# Designing a minibinder for a YHS domain-containing protein

Target, from Algisphaera agarilytica: MTAPQALSQADGNVDKNGVAIKGYDPVAYFPDHGGEATKGKKDITAEYNGAVYRFASEANRDVFLSDPEAYAPAYGGWCAYAMADGKPVTVDPKRFEVHDGRLFLFYRDWFTDTLKPWQKDRDTLRDRADRAWSEIVEESEG

Starting binder: DKELKEEFGKLLKENENKPPTEEIVQAFRELREKFKKRGLNTFPIEFQIKMLREEIARQEAQQ

The predicted pose of the binder on its target:
């Protein structure tokens, strides 16, 4: 088994400056840390797997640094629903789900909300997305 | 392109309360091709096509 999902940044959803999650704080999504999509500050950052994460507080950055794999978004920050079909699709950082300790992000625009069909078939779609993401990471490293 | 995005919104509204049919799916496919030619993000249209196809299949399985 290759070094799965947590290690490849080349395939992640980052902006031109390498910033993940459009600058939203990855820790703040988790219930113990607020449970809300929260913008990070430009000057409170950490780098993990080649992506720059911003945080709303130094406390949240410290939490992230203690276990980055636990708080980084699944699938490099790409839409979880679309990743079930192997497609790296951008997200609305305000559309999310924390489930079984994992942060998932979703595409949403005025016409489209992928979180809804995800929740109707979560286990199947997650297994497919996990496999698809693992293949993407393996191919870019290989 | 604002015009094509407005066309998408109009197509969604015109069909939001209708049973899904292959004719509706085809209308979205034709719009998807216009988006492709303009280099626009087709994911929202692909999503609609997928949802419609799944509902058609679900209705057929109930027969």

The site on this YHS domain-containing protein combines helical residues (Tyr81, Ala82, Asp85, Thr114, Pro117, Arg128) with loop residues (Val89, Tyr107, Asp109, Trp110, Phe111, Thr112). The binder faces it with helices 1 and 3. Below, residues numbered up to 63 are the binder's, and all higher numbers are the target's.

Every structure and binding effect here comes from computation, not experiment. Each round mutates the baseline, the best design so far.

## Round 1: lysine 5 to methionine, phenylalanine 47 to lysine, lysine 50 to leucine

Q: Lys5 grazes target Phe111, and Phe47 rests against Tyr81, Thr112, Thr114 and Pro117. Lys50 packs and hydrogen-bonds with Tyr81 and salt-bridges Asp85, near the like-charged Arg128. Do these mutations improve predicted complementarity?

A: No, predicted binding worsens sharply, and no reliable pose emerges. Placing a charge in Phe47's uncharged patch is a plausible cause.

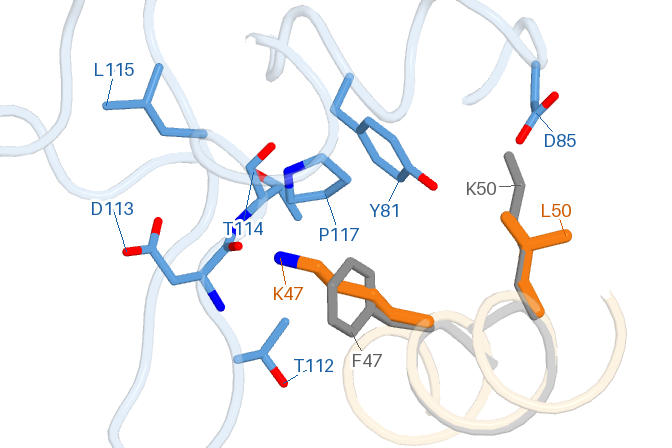
Phenylalanine 47 to lysine and lysine 50 to leucine, overlaid on the baseline pose near Tyr81 and Asp85, with old side chains gray, new ones orange and target residues blue. The close-ups each come from a single predicted structure, whose polar contacts are dashed; the text follows the consensus of the predictions, so the two can differ.

## Round 2: glycine 9 to alanine

Q: Gly9 brushes target Phe111. How does alanine affect the computed favourability of binding?

A: It is essentially unaffected. Ala9 also only brushes Phe111, so its methyl group apparently adds little.

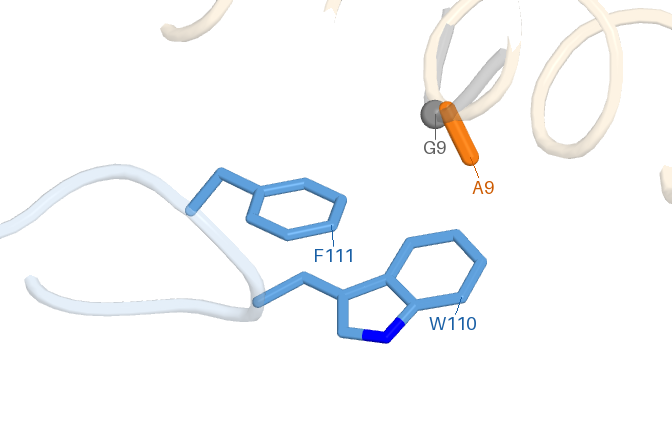
Glycine 9 to alanine beside Trp110 and Phe111.

## Round 3: phenylalanine 43 to methionine, proline 44 to lysine, lysine 50 to tyrosine

Q: Phe43 covers target Ala82, Val89, Tyr107 and Thr114, Pro44 meets Tyr107, and Lys50 engages Tyr81 and Asp85. Is this variant predicted to be affinity-enhancing, affinity-reducing or neutral?

A: Strongly affinity-reducing in the model, which cannot place it confidently. Losing the broad ring at 43 may contribute.

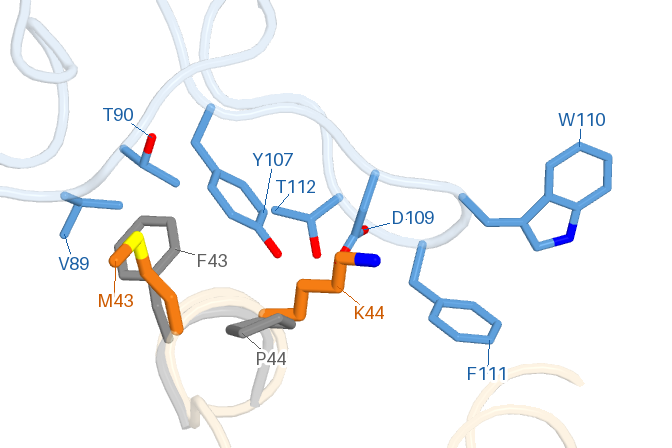
Phenylalanine 43 to methionine and proline 44 to lysine, overlaid on the baseline pose near Val89 and Tyr107.

## Round 4: lysine 5 to alanine, proline 44 to phenylalanine, phenylalanine 47 to leucine, glutamine 48 to isoleucine

Q: Lys5 and Gln48 skim target Phe111, Pro44 meets Tyr107, and Phe47 lies between Tyr81 and Thr112. Predicted gain, loss or no change?

A: A large predicted loss, with no dependable pose. A ring at 44 may crowd the target loop, though the mutations cannot be separated.

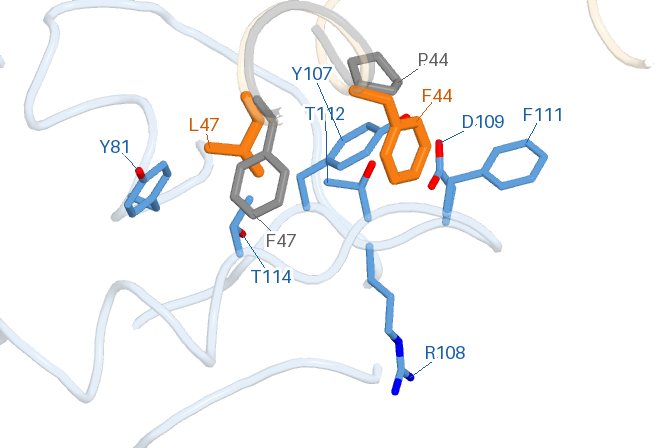
Phenylalanine 47 to leucine and proline 44 to phenylalanine, overlaid on the baseline pose near Tyr81 and Tyr107.

## Round 5: glycine 9 to alanine, glutamate 14 to lysine, phenylalanine 43 to tyrosine

Q: Gly9 grazes target Phe111, Glu14 has no steady partner, and Phe43 covers Ala82, Val89, Tyr107 and Thr114. Do these mutations compromise predicted binding?

A: No, it is a predicted improvement, and all three enter the baseline. Tyr43 keeps the same partners, Ala9 and Lys14 remain peripheral, and Pro44 picks up Asp109. These small shifts do not clearly explain the gain.

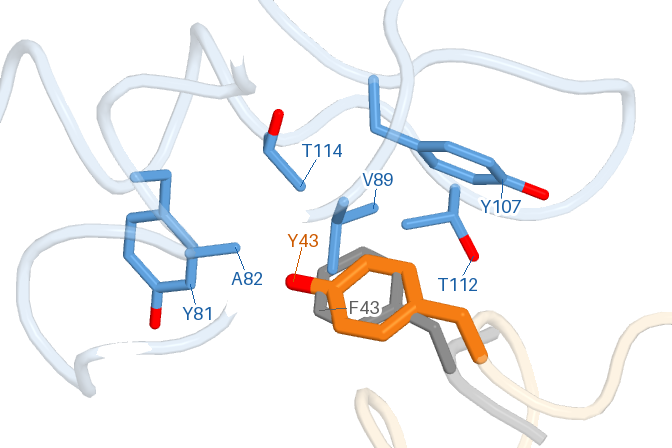
Phenylalanine 43 to tyrosine among Ala82, Val89, Tyr107 and Thr114.

## Round 6: proline 44 to glycine

Q: Pro44 leans on target Tyr107 and Asp109. Does glycine make a weaker predicted binder?

A: No, predicted binding is about the same, and the baseline stays. Gly44 only skims Tyr107, Asp109 and Thr112, while Asn41 loses its hydrogen bond to Tyr107 and Tyr43 leaves Thr114. Proline's packing seems dispensable.

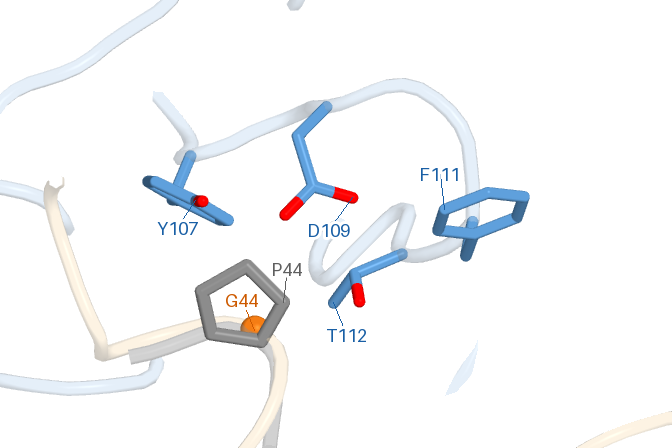
Proline 44 to glycine near Tyr107, Asp109 and Thr112.

## Round 7: phenylalanine 47 to tryptophan

Q: Phe47 touches target Tyr81, Thr112, Thr114 and Pro117. Does tryptophan improve modelled complementarity?

A: No, predicted binding is far worse, with no trustworthy pose. This lone mutation suggests the patch cannot accommodate a double ring.

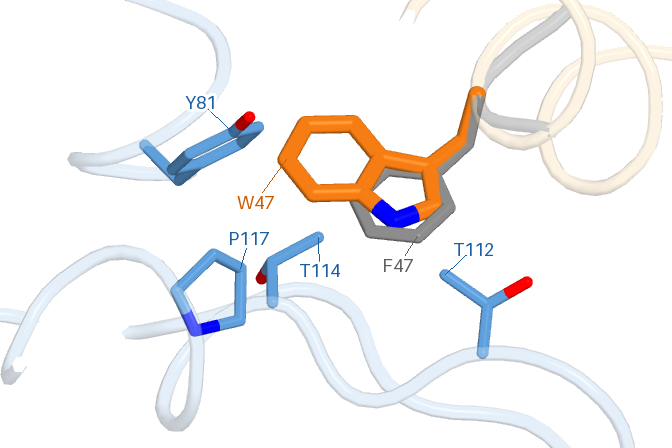
Phenylalanine 47 to tryptophan, overlaid on the baseline pose near Tyr81, Thr112, Thr114 and Pro117.

## Round 8: lysine 5 to tyrosine, lysine 50 to glycine, methionine 51 to leucine

Q: Lys5 grazes target Phe111 and Met51 grazes Tyr81. Lys50 bonds to Tyr81 and Asp85, near Arg128. How is the computed favourability of binding affected?

A: It goes up, and this becomes the baseline. Tyr5 packs against Phe111, Leu51 still grazes Tyr81, Gly50 has no steady contact, and Pro44 leaves Asp109. The new aromatic packing may help. The salt bridge proves expendable here, perhaps because repulsion from Arg128 offsets it.

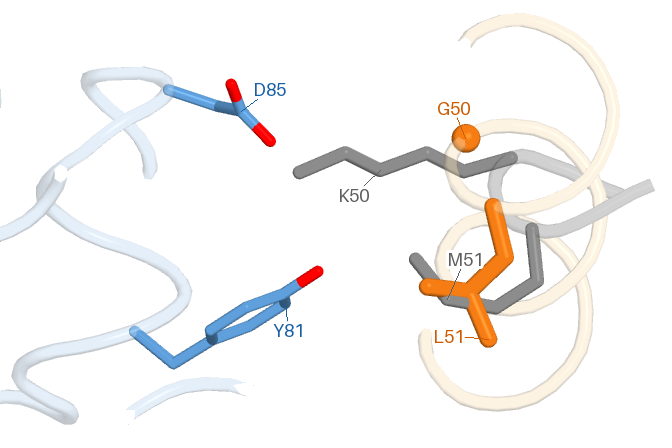
Lysine 50 to glycine and methionine 51 to leucine near Tyr81 and Asp85.

## Round 9: lysine 10 to arginine, proline 44 to glycine, phenylalanine 47 to valine, glycine 50 to lysine

Q: Lys10 and Gly50 lack steady partners, Pro44 meets target Tyr107, and Phe47 spans Tyr81, Thr112, Thr114 and Pro117. Classify the predicted effect: affinity-enhancing, affinity-reducing or neutral.

A: Affinity-enhancing in the model, so all four carry forward. Gly44's backbone and Gln48 now hydrogen-bond to Thr112. Val47 keeps every partner but Pro117, Lys50 regains Asp85, and Arg10 stays uninvolved. The Asn41–Tyr107 bond and Tyr43–Thr114 contact disappear. Since Gly44 alone was neutral, small residues at both 44 and 47 may be what lets helix 3 approach Thr112.

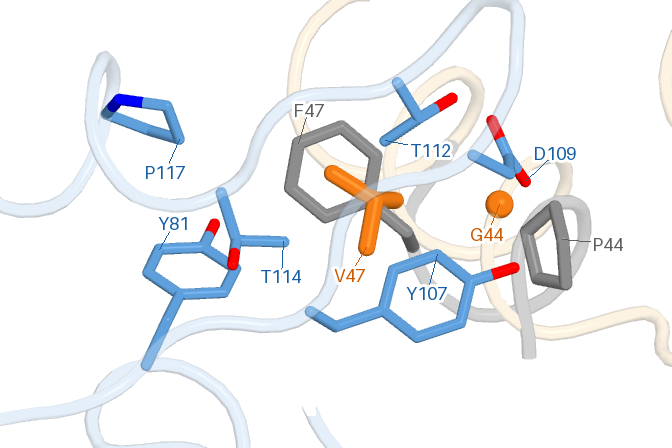
Phenylalanine 47 to valine and proline 44 to glycine near Tyr81, Tyr107 and Thr112.

## Round 10: phenylalanine 8 to methionine, leucine 12 to phenylalanine, tyrosine 43 to phenylalanine, valine 47 to isoleucine

Q: Phe8 and Leu12 press on target Phe111. Tyr43 covers Ala82, Val89 and Tyr107, and Val47 meets Tyr81, Thr112 and Thr114. Predicted gain, loss or no change?

A: A large predicted loss. Met8 and Phe12 retain Phe111, but Tyr5 loses it. Phe43 drops Ala82, and Ile47 trades Tyr81 for Tyr107, suggesting weaker seating against the target's helix.

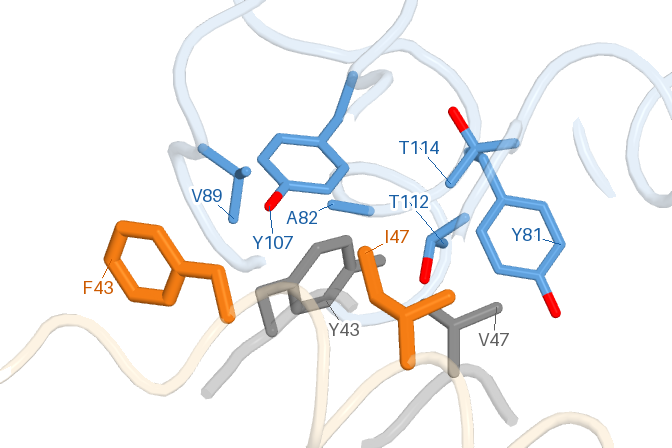
Tyrosine 43 to phenylalanine and valine 47 to isoleucine near Tyr81, Ala82 and Tyr107.

## Round 11: phenylalanine 8 to leucine

Q: Phe8 packs against target Phe111. Does leucine compromise predicted binding?

A: No, predicted binding improves, and Leu8 joins the baseline. It reaches both Trp110 and Phe111. Leu12 gains Trp110, Tyr5 switches to it, Ala9 leaves Phe111, and Asn41 bonds to Tyr107 again. The compact, branched side chain probably lets helix 1 settle against both rings.

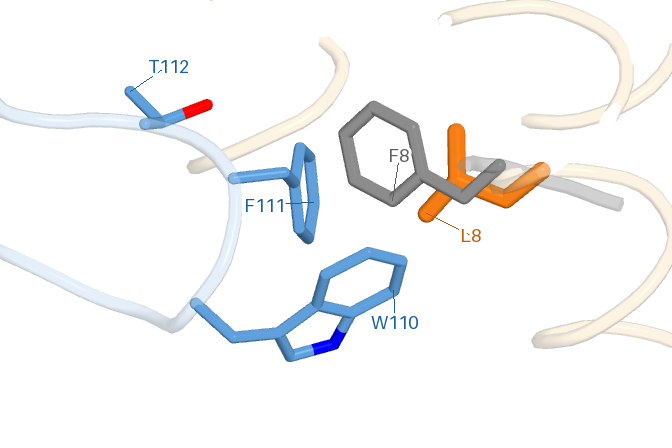
Phenylalanine 8 to leucine beside Trp110 and Phe111.

## Round 12: alanine 9 to glutamate, leucine 12 to phenylalanine, leucine 51 to phenylalanine

Q: Ala9 skims target Trp110, Leu12 contacts Trp110 and Phe111, and Leu51 rests on Pro117. Is this a weaker predicted binder?

A: Yes, much weaker in the model. Glu9 meets Phe111, Phe12 only grazes it, Phe51 keeps Pro117, and Lys50 bonds to Tyr81. Positions 5, 8 and 12 all lose Trp110, and Asn41 releases Tyr107. Added bulk may displace helix 1.

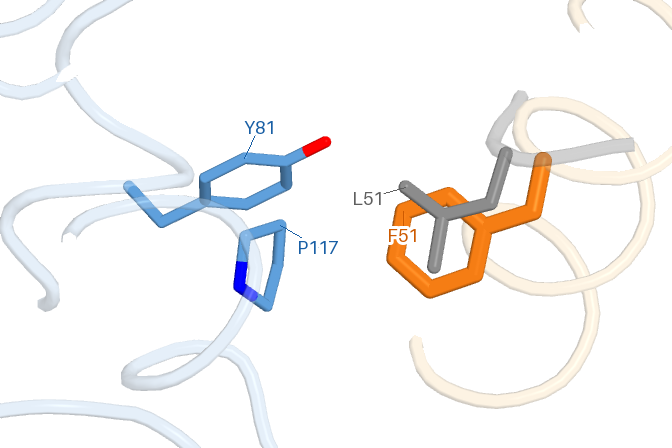
Leucine 51 to phenylalanine near Tyr81 and Pro117.

## Round 13: tyrosine 5 to glutamate, leucine 8 to phenylalanine, glycine 44 to proline

Q: Tyr5 touches target Trp110, Leu8 touches Trp110 and Phe111, and Gly44 hydrogen-bonds to Thr112. Does modelled complementarity improve?

A: No, predicted binding worsens greatly. Glu5, Phe8 and Leu12 reach only Phe111, Ile45 leaves it, and Val47 leaves Thr114. Pro44 meets Tyr107 instead of bonding to Thr112, plausibly because proline has no backbone NH and takes more room.

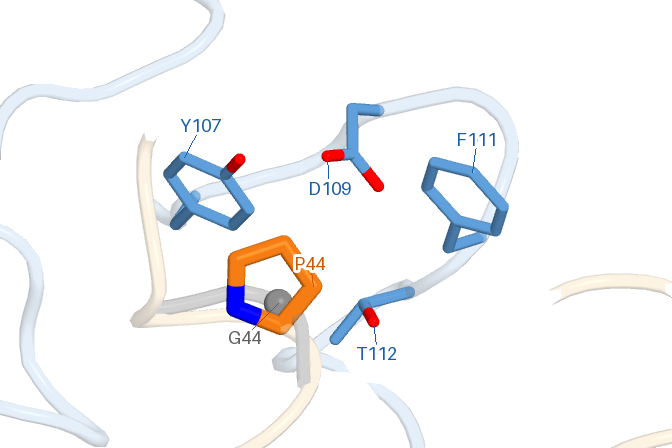
Glycine 44 to proline near Tyr107 and Thr112.

## Round 14: leucine 8 to phenylalanine, glycine 44 to proline, valine 47 to phenylalanine

Q: Leu8 contacts target Trp110 and Phe111, Gly44 bonds to Thr112, and Val47 meets Tyr81, Thr112 and Thr114. How is computed binding favourability affected?

A: It drops steeply. Phe47 adds Pro117, Pro44 meets Tyr107, Tyr43 regains Thr114, and Lys50 bonds to Tyr81. These apparently cannot repay the loss of helix 1's Trp110 packing, the backbone bond to Thr112 and Ile45's contact with Phe111.

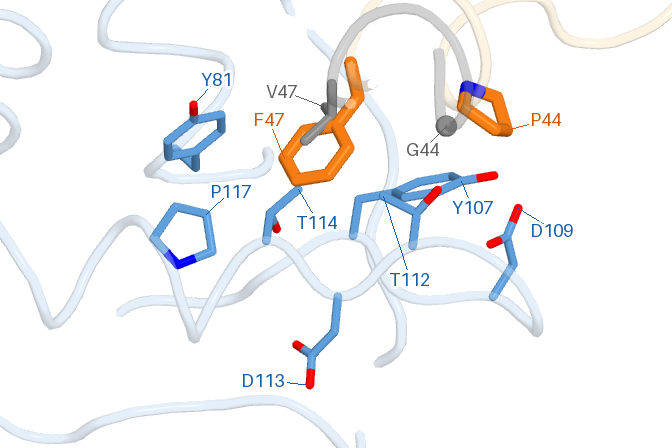
Valine 47 to phenylalanine and glycine 44 to proline near Tyr81, Tyr107 and Thr112.

## Round 15: asparagine 15 to tyrosine, glycine 44 to proline, glutamine 48 to lysine

Q: Asn15 has no steady partner. Gly44 and Gln48 hydrogen-bond to target Thr112, and Gln48 also packs against Phe111 and bonds to its backbone. Is the variant predicted to be affinity-enhancing, affinity-reducing or neutral?

A: Affinity-reducing, by prediction. Tyr15 and Lys48 hold nothing steadily, and Pro44 meets Tyr107. Helix 1 loses Trp110 despite keeping Leu8, with Tyr5 returning to Phe111. Helix 3's hydrogen bonds may therefore help position the whole binder.

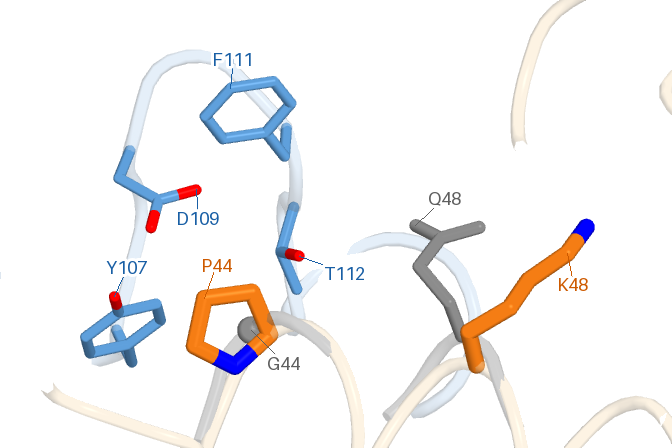
Glycine 44 to proline and glutamine 48 to lysine near Tyr107, Phe111 and Thr112.

## Round 16: leucine 12 to glutamine, tyrosine 43 to methionine, glycine 44 to lysine

Q: Leu12 contacts target Trp110 and Phe111, Tyr43 covers Ala82, Val89 and Tyr107, and Gly44 bonds to Thr112. Predicted gain, loss or no change?

A: A heavy predicted loss, with no credible pose. Met43 and Lys44 also appeared together in round 3, with the same result. Polar Gln12 probably suits the aromatic pair poorly too.

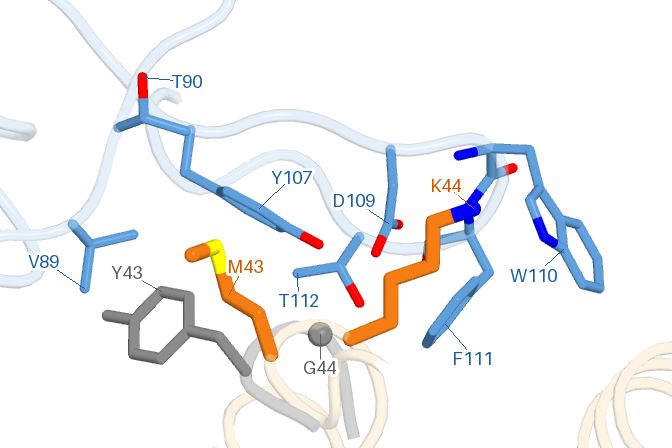
Tyrosine 43 to methionine and glycine 44 to lysine, overlaid on the baseline pose near Val89, Tyr107 and Thr112.

## Round 17: leucine 8 to tyrosine, glutamine 48 to leucine, leucine 51 to phenylalanine

Q: Leu8 touches target Trp110 and Phe111, Gln48 bonds to Phe111 and Thr112, and Leu51 rests on Pro117. Is predicted binding compromised?

A: Yes, severely. Tyr8 keeps Phe111 and hydrogen-bonds to Thr112, Ala9 gains Phe111, and Phe51 keeps Pro117. However, Leu48 cannot supply glutamine's hydrogen bonds, helix 1 loses Trp110, and Asn41 releases Tyr107. Those losses likely dominate.

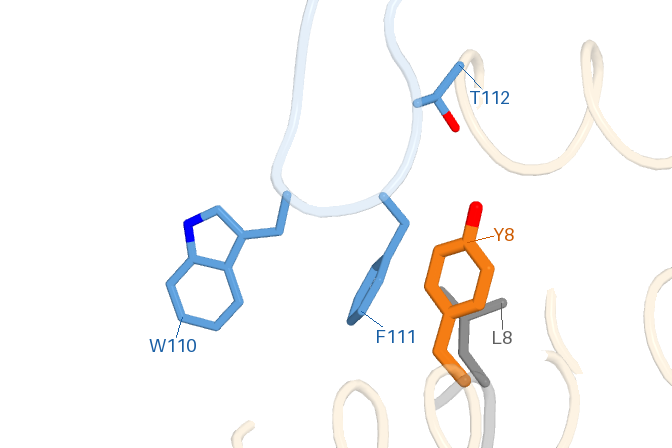
Leucine 8 to tyrosine beside Trp110, Phe111 and Thr112.

## Round 18: leucine 12 to proline, tyrosine 43 to arginine, glycine 44 to serine, valine 47 to asparagine

Q: Leu12 meets target Trp110 and Phe111, Tyr43 and Val47 cover the surface around Tyr107 and Tyr81, and Gly44 bonds to Thr112. Is this a weaker predicted binder?

A: Yes, far weaker in the model, with no well-defined pose. Proline may disrupt helix 1, while arginine and asparagine put polar groups on packing surfaces.

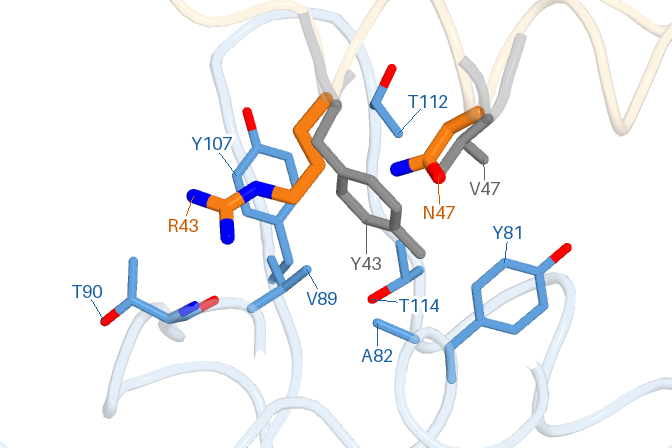
Tyrosine 43 to arginine and valine 47 to asparagine, overlaid on the baseline pose near Tyr81, Val89 and Tyr107.

## What this target wants

The best design comes from round 11 and carries the mutations of rounds 5, 8, 9 and 11. It has a confidently modelled interface and is predicted to bind far better than the start.

Final binder: DKELYEELARLLKKNENKPPTEEIVQAFRELREKFKKRGLNTYGIEVQIKLLREEIARQEAQQ

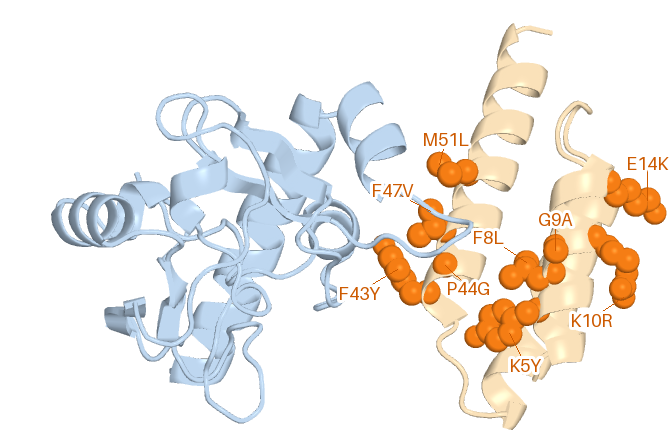
The final complex, with the target pale blue, the binder pale orange and side chains that differ from the start as orange spheres.

On helix 1, the predictions favor leucines at 8 and 12 against target Trp110 and Phe111, with Tyr5 alongside Trp110. On helix 3, they favor aromatic Tyr43 over Ala82, Val89 and Tyr107, and small, hydrophobic Val47 against Tyr81, Thr112 and Thr114. Gly44 and Gln48 supply hydrogen bonds to Thr112, and Gln48 also binds the Phe111 backbone. Asn41 bonding to Tyr107, Ile45 on Phe111 and Leu51 on Pro117 complete the fit, while Lys50's salt bridge to Asp85 looks less essential.

The predictions disfavor phenylalanine at 8 and tryptophan at 47, both tested alone. Evidence from combined mutations also argues against rings at 12, losing the ring at 43, enlarging Gly44 in the final design, polar residues at 47 and replacing Gln48.